Reading a Protein Interface One Substitution at a Time

The target is a pyridoxamine 5'-phosphate oxidase family protein from Hyphomicrobium sp., and the site on it poses a mixed chemical problem. A helix presents greasy side chains that need to be covered, yet charged residues of both signs surround it, and nearby strands and loops expose backbone groups that can form hydrogen bonds. A binder must therefore bury oil without misplacing charge. Every structure and every effect on binding described here is inferred by computation, not observed, and whether any of these designs binds in reality is unknown.

Target sequence: MEEALRAKILDLLSSQHLMTLATIRPDGYPQATTVNYINDGLTVYFATDAASQKVANITLNNKVSIAITSQTEDFYRLSGLSMSGVARRILEKHIADEIVLRLFSTLPQSKRYVPHDPERLAVYLITPVAMALVDYASGFGKRCLVEL

The binder is a 76-residue helical miniprotein.

Starting binder sequence: SKDEEKRRKRYELLTKVAEKLIAIGKEAGDESDDMKKLIRLFKKFLKNPNDDKIMEKLKSQLLKLIFRMEAFLLNN

Backbone model:
Amino acid sequence: MEEALRAKILDLLSSQHLMTLATIRPDGYPQATTVNYINDGLTVYFATDAASQKVANITLNNKVSIAITSQTEDFYRLSGLSMSGVARRILEKHIADEIVLRLFSTLPQSKRYVPHDPERLAVYLITPVAMALVDYASGFGKRCLVEL
Amino acid sequence: SKDEEKRRKRYELLTKVAEKLIAIGKEAGDESDDMKKLIRLFKKFLKNPNDDKIMEKLKSQLLKLIFRMEAFLLNN
Repeated sequence: MEEALRAKILDLLSSQHLMTLATIRPDGYPQATTVNYINDGLTVYFATDAASQKVANITLNNKVSIAITSQTEDFYRLSGLSMSGVARRILEKHIADEIVLRLFSTLPQSKRYVPHDPERLAVYLITPVAMALVDYASGFGKRCLVEL
Repeated sequence: SKDEEKRRKRYELLTKVAEKLIAIGKEAGDESDDMKKLIRLFKKFLKNPNDDKIMEKLKSQLLKLIFRMEAFLLNN
């Protein structure tokens, strides 16, 4: 991967906190949901309710996609990333707990304070296999494709 | 050193999370024993930043309170 392209992808990943996550249902339909994420290099981490449809989908088919867009008021600075990847559940408690702390540290403040069952959090990493970047600052509608 | 940098980053992370949880609890009027314990552990942690036992107790209490909150859930 060209260094300039990698830098643009990492800048977008590190500057955003929400992604659209696409998973495949057992019946073959995609499910798209908004989730909070963090990154470490090109690796993406998220957490979700272990009883959610997302977890059931990933258990049967670990191939996922994500979409991330810049949150900018200036259309000429808008960029977007599409990533195909493989999701893996993090079972090592110490590592999963640290990811949860990091995810919470990045969340916007929320006023909703609802008791929840503490036993049901699933933590994942996504290893990218292919990416597409659209960056309007570099040219109108120009797409840069990466396979890993 | 890499060990000192890792410890400093972990201290910063735990501090940030604790301050956020305490602020949320204060705004919600949370007077639970769990919130009181968090505040007590955080004070001990600030006074003893290199004590691994205090750090692990704080980390466990933070995770307990995070899990009780809906802040992670944006859809469903």

In the starting model, two binder helices cover the target helix that carries L101 and F104. From binder helix 1, L13, V17 and L21 supply nonpolar contacts, the K20 side chain hydrogen-bonds to backbone groups at F104, S105 and L107, and E27 pairs with target K111. From helix 3, L62, L63 and I66 add more nonpolar cover. The C-terminal tail places F72 among V100, L103, F104 and L107, while E70 forms a salt bridge with R112. Each trial below changes the current best design, called the parent sequence.

The first trial makes the substitution F67A. F67 sits on binder helix 3, where its ring packs against P118 and L121 of the target. F67A in the binder, when compared with the parent sequence, produces equivalent predicted binding, so the parent keeps F67. The small A67 only grazes P118 and E119, but binder A28 now packs on Y113 and F72 reaches L121. These gains may offset the lost ring contacts.

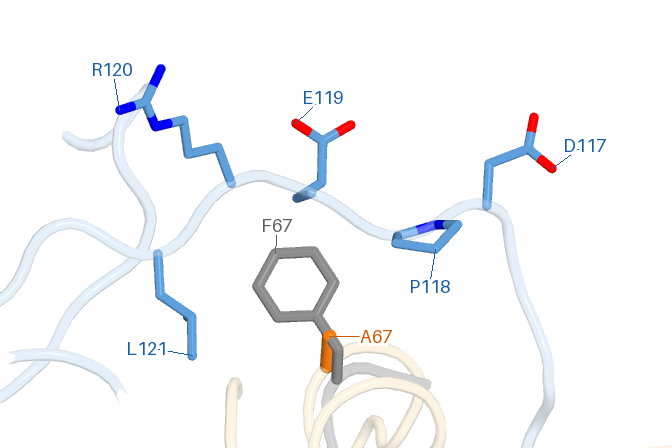
F67A near target residues P118, E119 and L121, with the old side chain in gray, the new one in orange and the target's residues in blue. Throughout, dashed lines are the polar contacts of just the one model drawn; the text counts only contacts that most of the models share.

The next trial pairs two substitutions in the C-terminal tail, L73H and L74F. In the parent, L73 has no steady contact with the target, and L74 lightly touches target residues L18 and T34. The L73H, L74F variant looks like a better binder than the parent sequence in the predictions, and both changes are carried forward. H73 hydrogen-bonds to D49, F74 finds no steady partner, and F72 gains contact with L121. A polar ring beside an acidic residue is a plausible source of the gain, but the pair is not separated here.

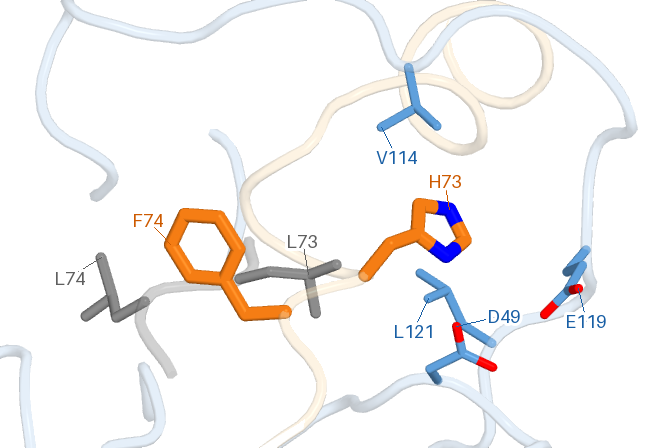
L73H and L74F near target residues D49, V114 and L121, with the old binder laid onto the new pose.

V17F enlarges a side chain in the middle of binder helix 1, where V17 packs against L101, F104 and S105. For the binder in complex with the target, V17F is predicted to be a strongly affinity-reducing change, and V17 stays. The model finds no placement of the variant that can be trusted, so there are no new contacts to read. The likely reason is size: a phenylalanine may be too bulky for a space that valine fills.

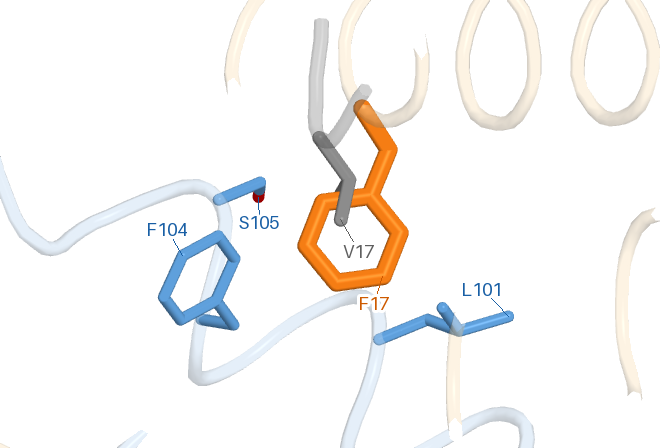
V17F near target residues L101, F104 and S105.

Two substitutions further along helix 1 come together next, L21K and I24R. L21 packs on F104, and I24 lightly touches F104, Q109 and K111. L21K with I24R, when compared with the parent sequence, produces looser predicted binding, and neither is kept. Again the model settles on no reliable pose. Two positive charges now face a region containing an aromatic ring and the positively charged K111, which probably suits neither, though the trial cannot say which substitution costs more.

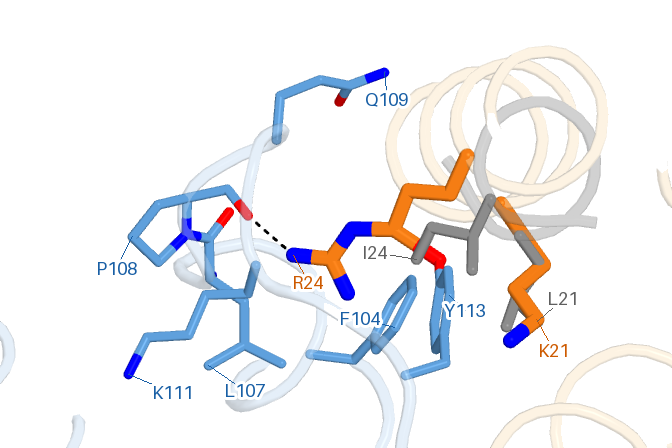
L21K and I24R near target residues F104, Q109 and K111.

N76S changes the last residue of the binder. N76 makes only light contact with Q31, Q53 and K54. The N76S variant looks like neither a better nor a worse binder than the parent sequence, as modelled, and N76 remains. S76 lightly touches S52 and K54, and the salt bridge between binder E70 and target R112 disappears from the model. One small polar residue replaces another, which fits the flat result, although the missing salt bridge might have been expected to cost something.

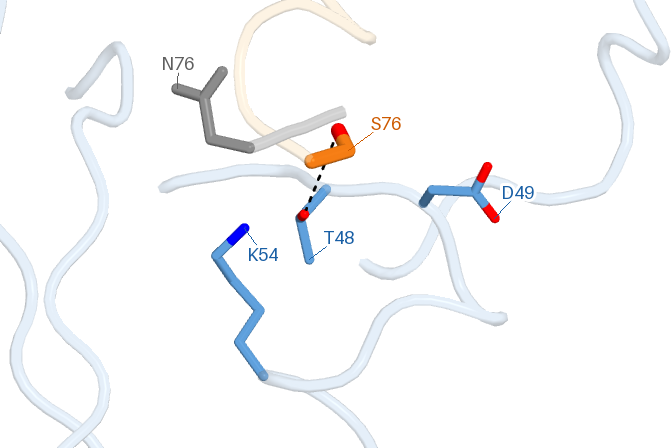
N76S near target residues T48, D49 and K54, with the old binder laid onto the new pose.

E70D shortens an acidic side chain in the tail by one carbon. E70 packs on R112 and V114, forms a salt bridge with R112, and shares a backbone-to-backbone hydrogen bond with it. For the binder in complex with the target, E70D is a computed affinity-neutral change, and E70 stays. D70 merely brushes K111, while F74 now packs on target L18. The contacts alone do not explain why so much can be lost at this position without a predicted penalty.

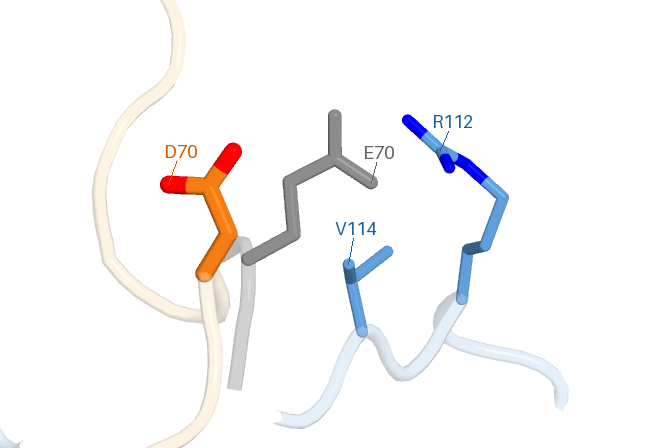
E70D near target residues R112 and V114.

The same position is then given an aromatic ring, E70F, in place of the acid that pairs with R112. E70F in the binder, when compared with the parent sequence, produces looser predicted binding, and it is set aside. F70 packs on F104, A28 gains Y113 and F72 gains V114, but F72 gives up A47, L103 and F104. The new ring may be displacing F72 from its nonpolar surroundings, a cost that E70D does not show.

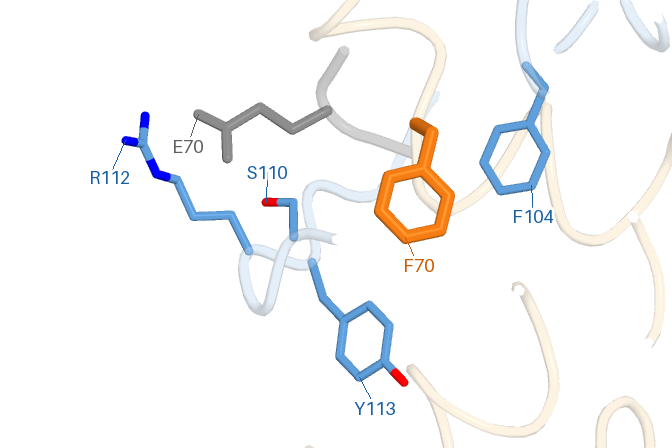
E70F near target residues F104, R112 and Y113, with the old binder laid onto the new pose.

K20E reverses a charge on helix 1. The K20 side chain hydrogen-bonds to backbone groups of F104, S105 and L107, and also packs on F104. The K20E variant looks like a worse binder than the parent sequence in the predictions, so the lysine is retained. E20 still packs on F104 and forms a salt bridge with K111, while I24 also packs on K111 and A28 on Y113. The new salt bridge apparently does not repay the lost hydrogen bonds.

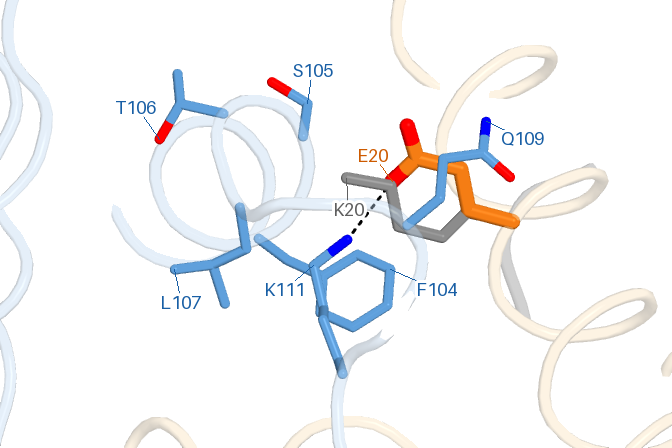
K20E near target residues F104, S105, L107 and K111.

F67A now returns, this time in a parent that carries H73 and F74. Here F67 packs only on L121. For the binder in complex with the target, F67A is a predicted affinity-enhancing change, and a large one, so A67 joins the parent sequence. A67 keeps contact with L121, I24 now packs on F104, and N76 packs on D49. The smaller side chain may let neighboring parts settle closer, but these modest gains do not fully explain the size of the effect. The same substitution was neutral in the earlier parent, so its value seems to depend on context.

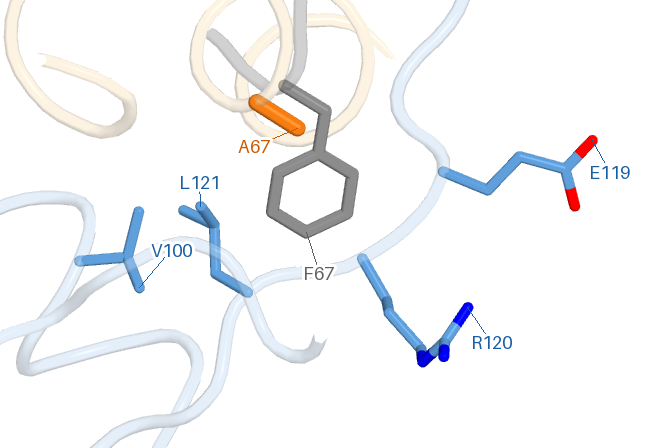
F67A in the parent carrying H73 and F74, near target residues V100, E119 and L121.

L14G and K20L are tried together on helix 1. L14 packs on L101, and K20 makes its backbone hydrogen bonds and packs on F104. L14G with K20L, when compared with the parent sequence, produces much looser predicted binding, and both are dropped. No dependable pose emerges. Glycine removes a nonpolar side chain and tends to loosen helices, while leucine cannot form lysine's hydrogen bonds; either loss could contribute.

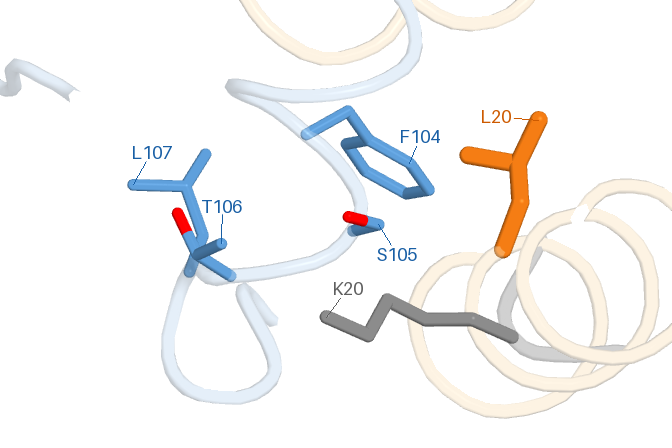
K20L near target residues F104, S105 and L107, with the variant laid onto the earlier design's pose.

E27D and E70A both alter acidic residues. E27 lightly touches K111, and E70 holds R112 through its salt bridge, packing and backbone hydrogen bond. The E27D, E70A variant looks like a far worse binder than the parent sequence in the modelling, and the parent is unchanged. D27 only grazes Q109, and A70 packs on V114. Backbone hydrogen bonds from R68 to V114 and from F72 to D49 vanish, as does the packing of F72 on L121. The damage seems to spread through the tail, but its origin cannot be assigned to one substitution.

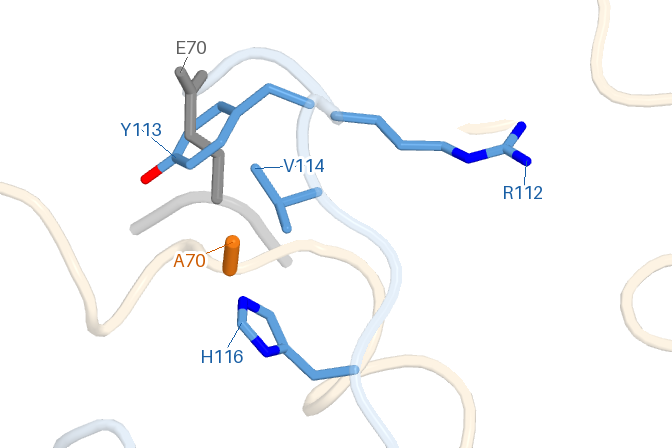
E70A near target residues R112, Y113 and V114.

M35Y, on binder helix 2, is combined with L63H, on helix 3. M35 lightly touches Y113, whereas L63 packs on D97, V100 and L101. For the binder in complex with the target, this pair is a predicted affinity-reducing change, and it is not adopted. Y35 has no steady contact, and H63 keeps D97 and V100 but loses L101. I66 gains L101 and R68 gains Y113. Putting a more polar side chain in a largely nonpolar spot is a likely contributor.

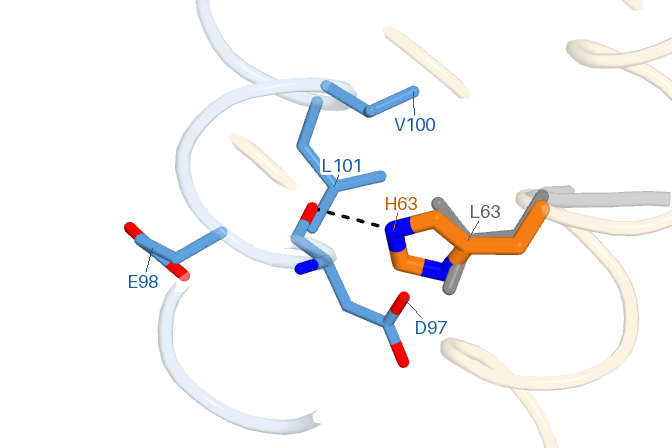
L63H near target residues D97, V100 and L101.

L63M comes with N75A. L63 makes the same three contacts as before, and N75, in the tail, packs on T33. L63M with N75A, when compared with the parent sequence, produces looser predicted binding, so L63 and N75 stay. M63 keeps all three contacts and K59 gains D97, but A75 only skims T33 and K54, and N76 loses D49. The weakened tail contacts may matter, though the pair leaves this open.

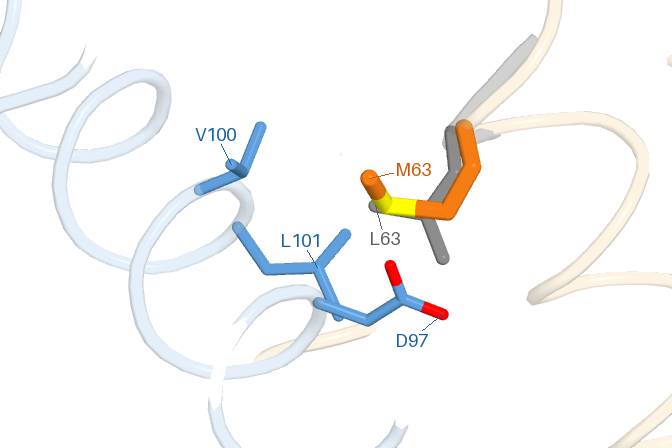
L63M near target residues D97, V100 and L101.

R10M and N76Q change opposite ends of the binder. R10, on helix 1, has no steady contact; N76 hydrogen-bonds to D49 and packs on D49 and S52. The R10M, N76Q variant looks like a better binder than the parent sequence, as computed, and both changes are carried forward. M10 packs on E98, while the backbone of Q76 hydrogen-bonds to Q31 and to the backbone of Q53. I24 gains K111 and I66 gains L101, though K20 loses its bond to S105. More contact at both ends may explain the gain, but the credit cannot be divided.

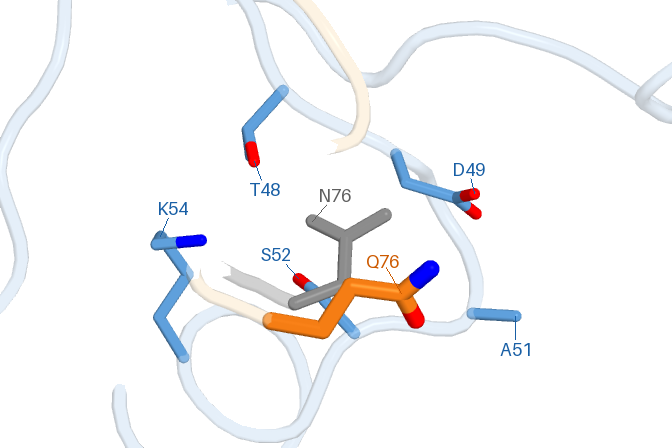
N76Q near target residues D49, S52 and K54.

E27K and R68E reverse two charges. E27 packs on K111 and forms a salt bridge with it; R68 pairs with D117, packs on P118 and shares a backbone hydrogen bond with V114. For the binder in complex with the target, this pair is a strongly affinity-reducing change by prediction, and the parent keeps both residues. K27 has no steady contact. E68 pairs with R112, bonds through its backbone to Y113 and packs on P115. K20 regains S105, and D30 and M69 shift from Y113 to R112, while I24 loses K111. Placing K27 near K111 and E68 near D117 probably creates repulsion.

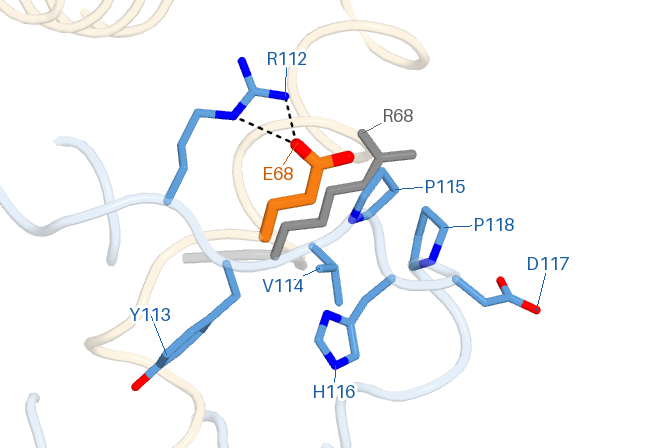
R68E near target residues R112, Y113, D117 and P118.

K20L appears again, now with Q76N. K20 hydrogen-bonds to backbone groups of F104 and L107 and packs on F104, while Q76 makes its backbone bonds to Q31 and Q53. K20L with Q76N, when compared with the parent sequence, produces looser predicted binding, and neither is kept. L20 packs on F104 and S105; N76 packs on S52 and keeps the bond to Q53 but not the one to Q31. R68 loses D117, and H73 loses P118. Leucine's inability to replace lysine's hydrogen bonds is a plausible part of the cost.

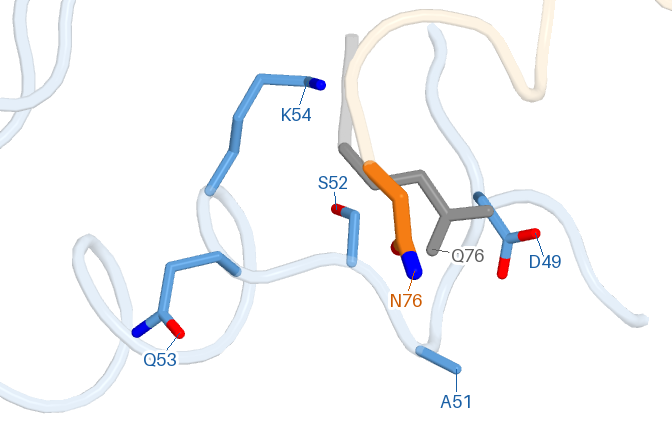
Q76N near target residues D49, S52 and Q53.

The overall best design is therefore the parent that carries R10M, F67A, L73H, L74F and N76Q. It is predicted to bind far better than the starting design.

Final binder sequence: SKDEEKRRKMYELLTKVAEKLIAIGKEAGDESDDMKKLIRLFKKFLKNPNDDKIMEKLKSQLLKLIARMEAFHFNQ

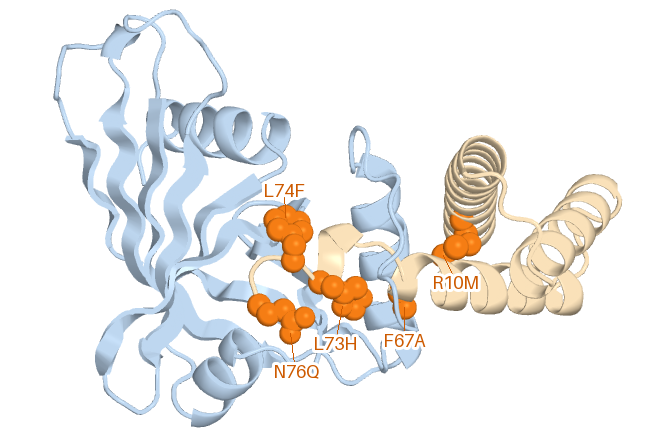
The whole final complex, with the target in pale blue, the binder in pale orange and the side chains that differ from the start as orange spheres.

The predictions favor a binder that covers L101 and F104 with nonpolar side chains of the right size. On helix 1, L13, L14, V17, L21 and I24 do this work; V17 does not tolerate phenylalanine, and charge at 21 and 24 together is unfavorable. On helix 3, leucine suits position 63 best among the residues tried, although its replacements were always tested with partners. Position 20 favors lysine, which combines packing on F104 with hydrogen bonds to the target's backbone; glutamate is worse, and leucine fares badly in both of its pairings. Charge should complement the target: an acid at 27 faces K111 and a base at 68 faces D117, and reversing both is costly. At 70, aspartate serves as well as glutamate, but a large ring is best avoided. Alanine suits position 67 in the later context, and F72 needs room among its nonpolar neighbors. In the tail, histidine at 73 and glutamine at 76 accompany gains, but neither is proven alone.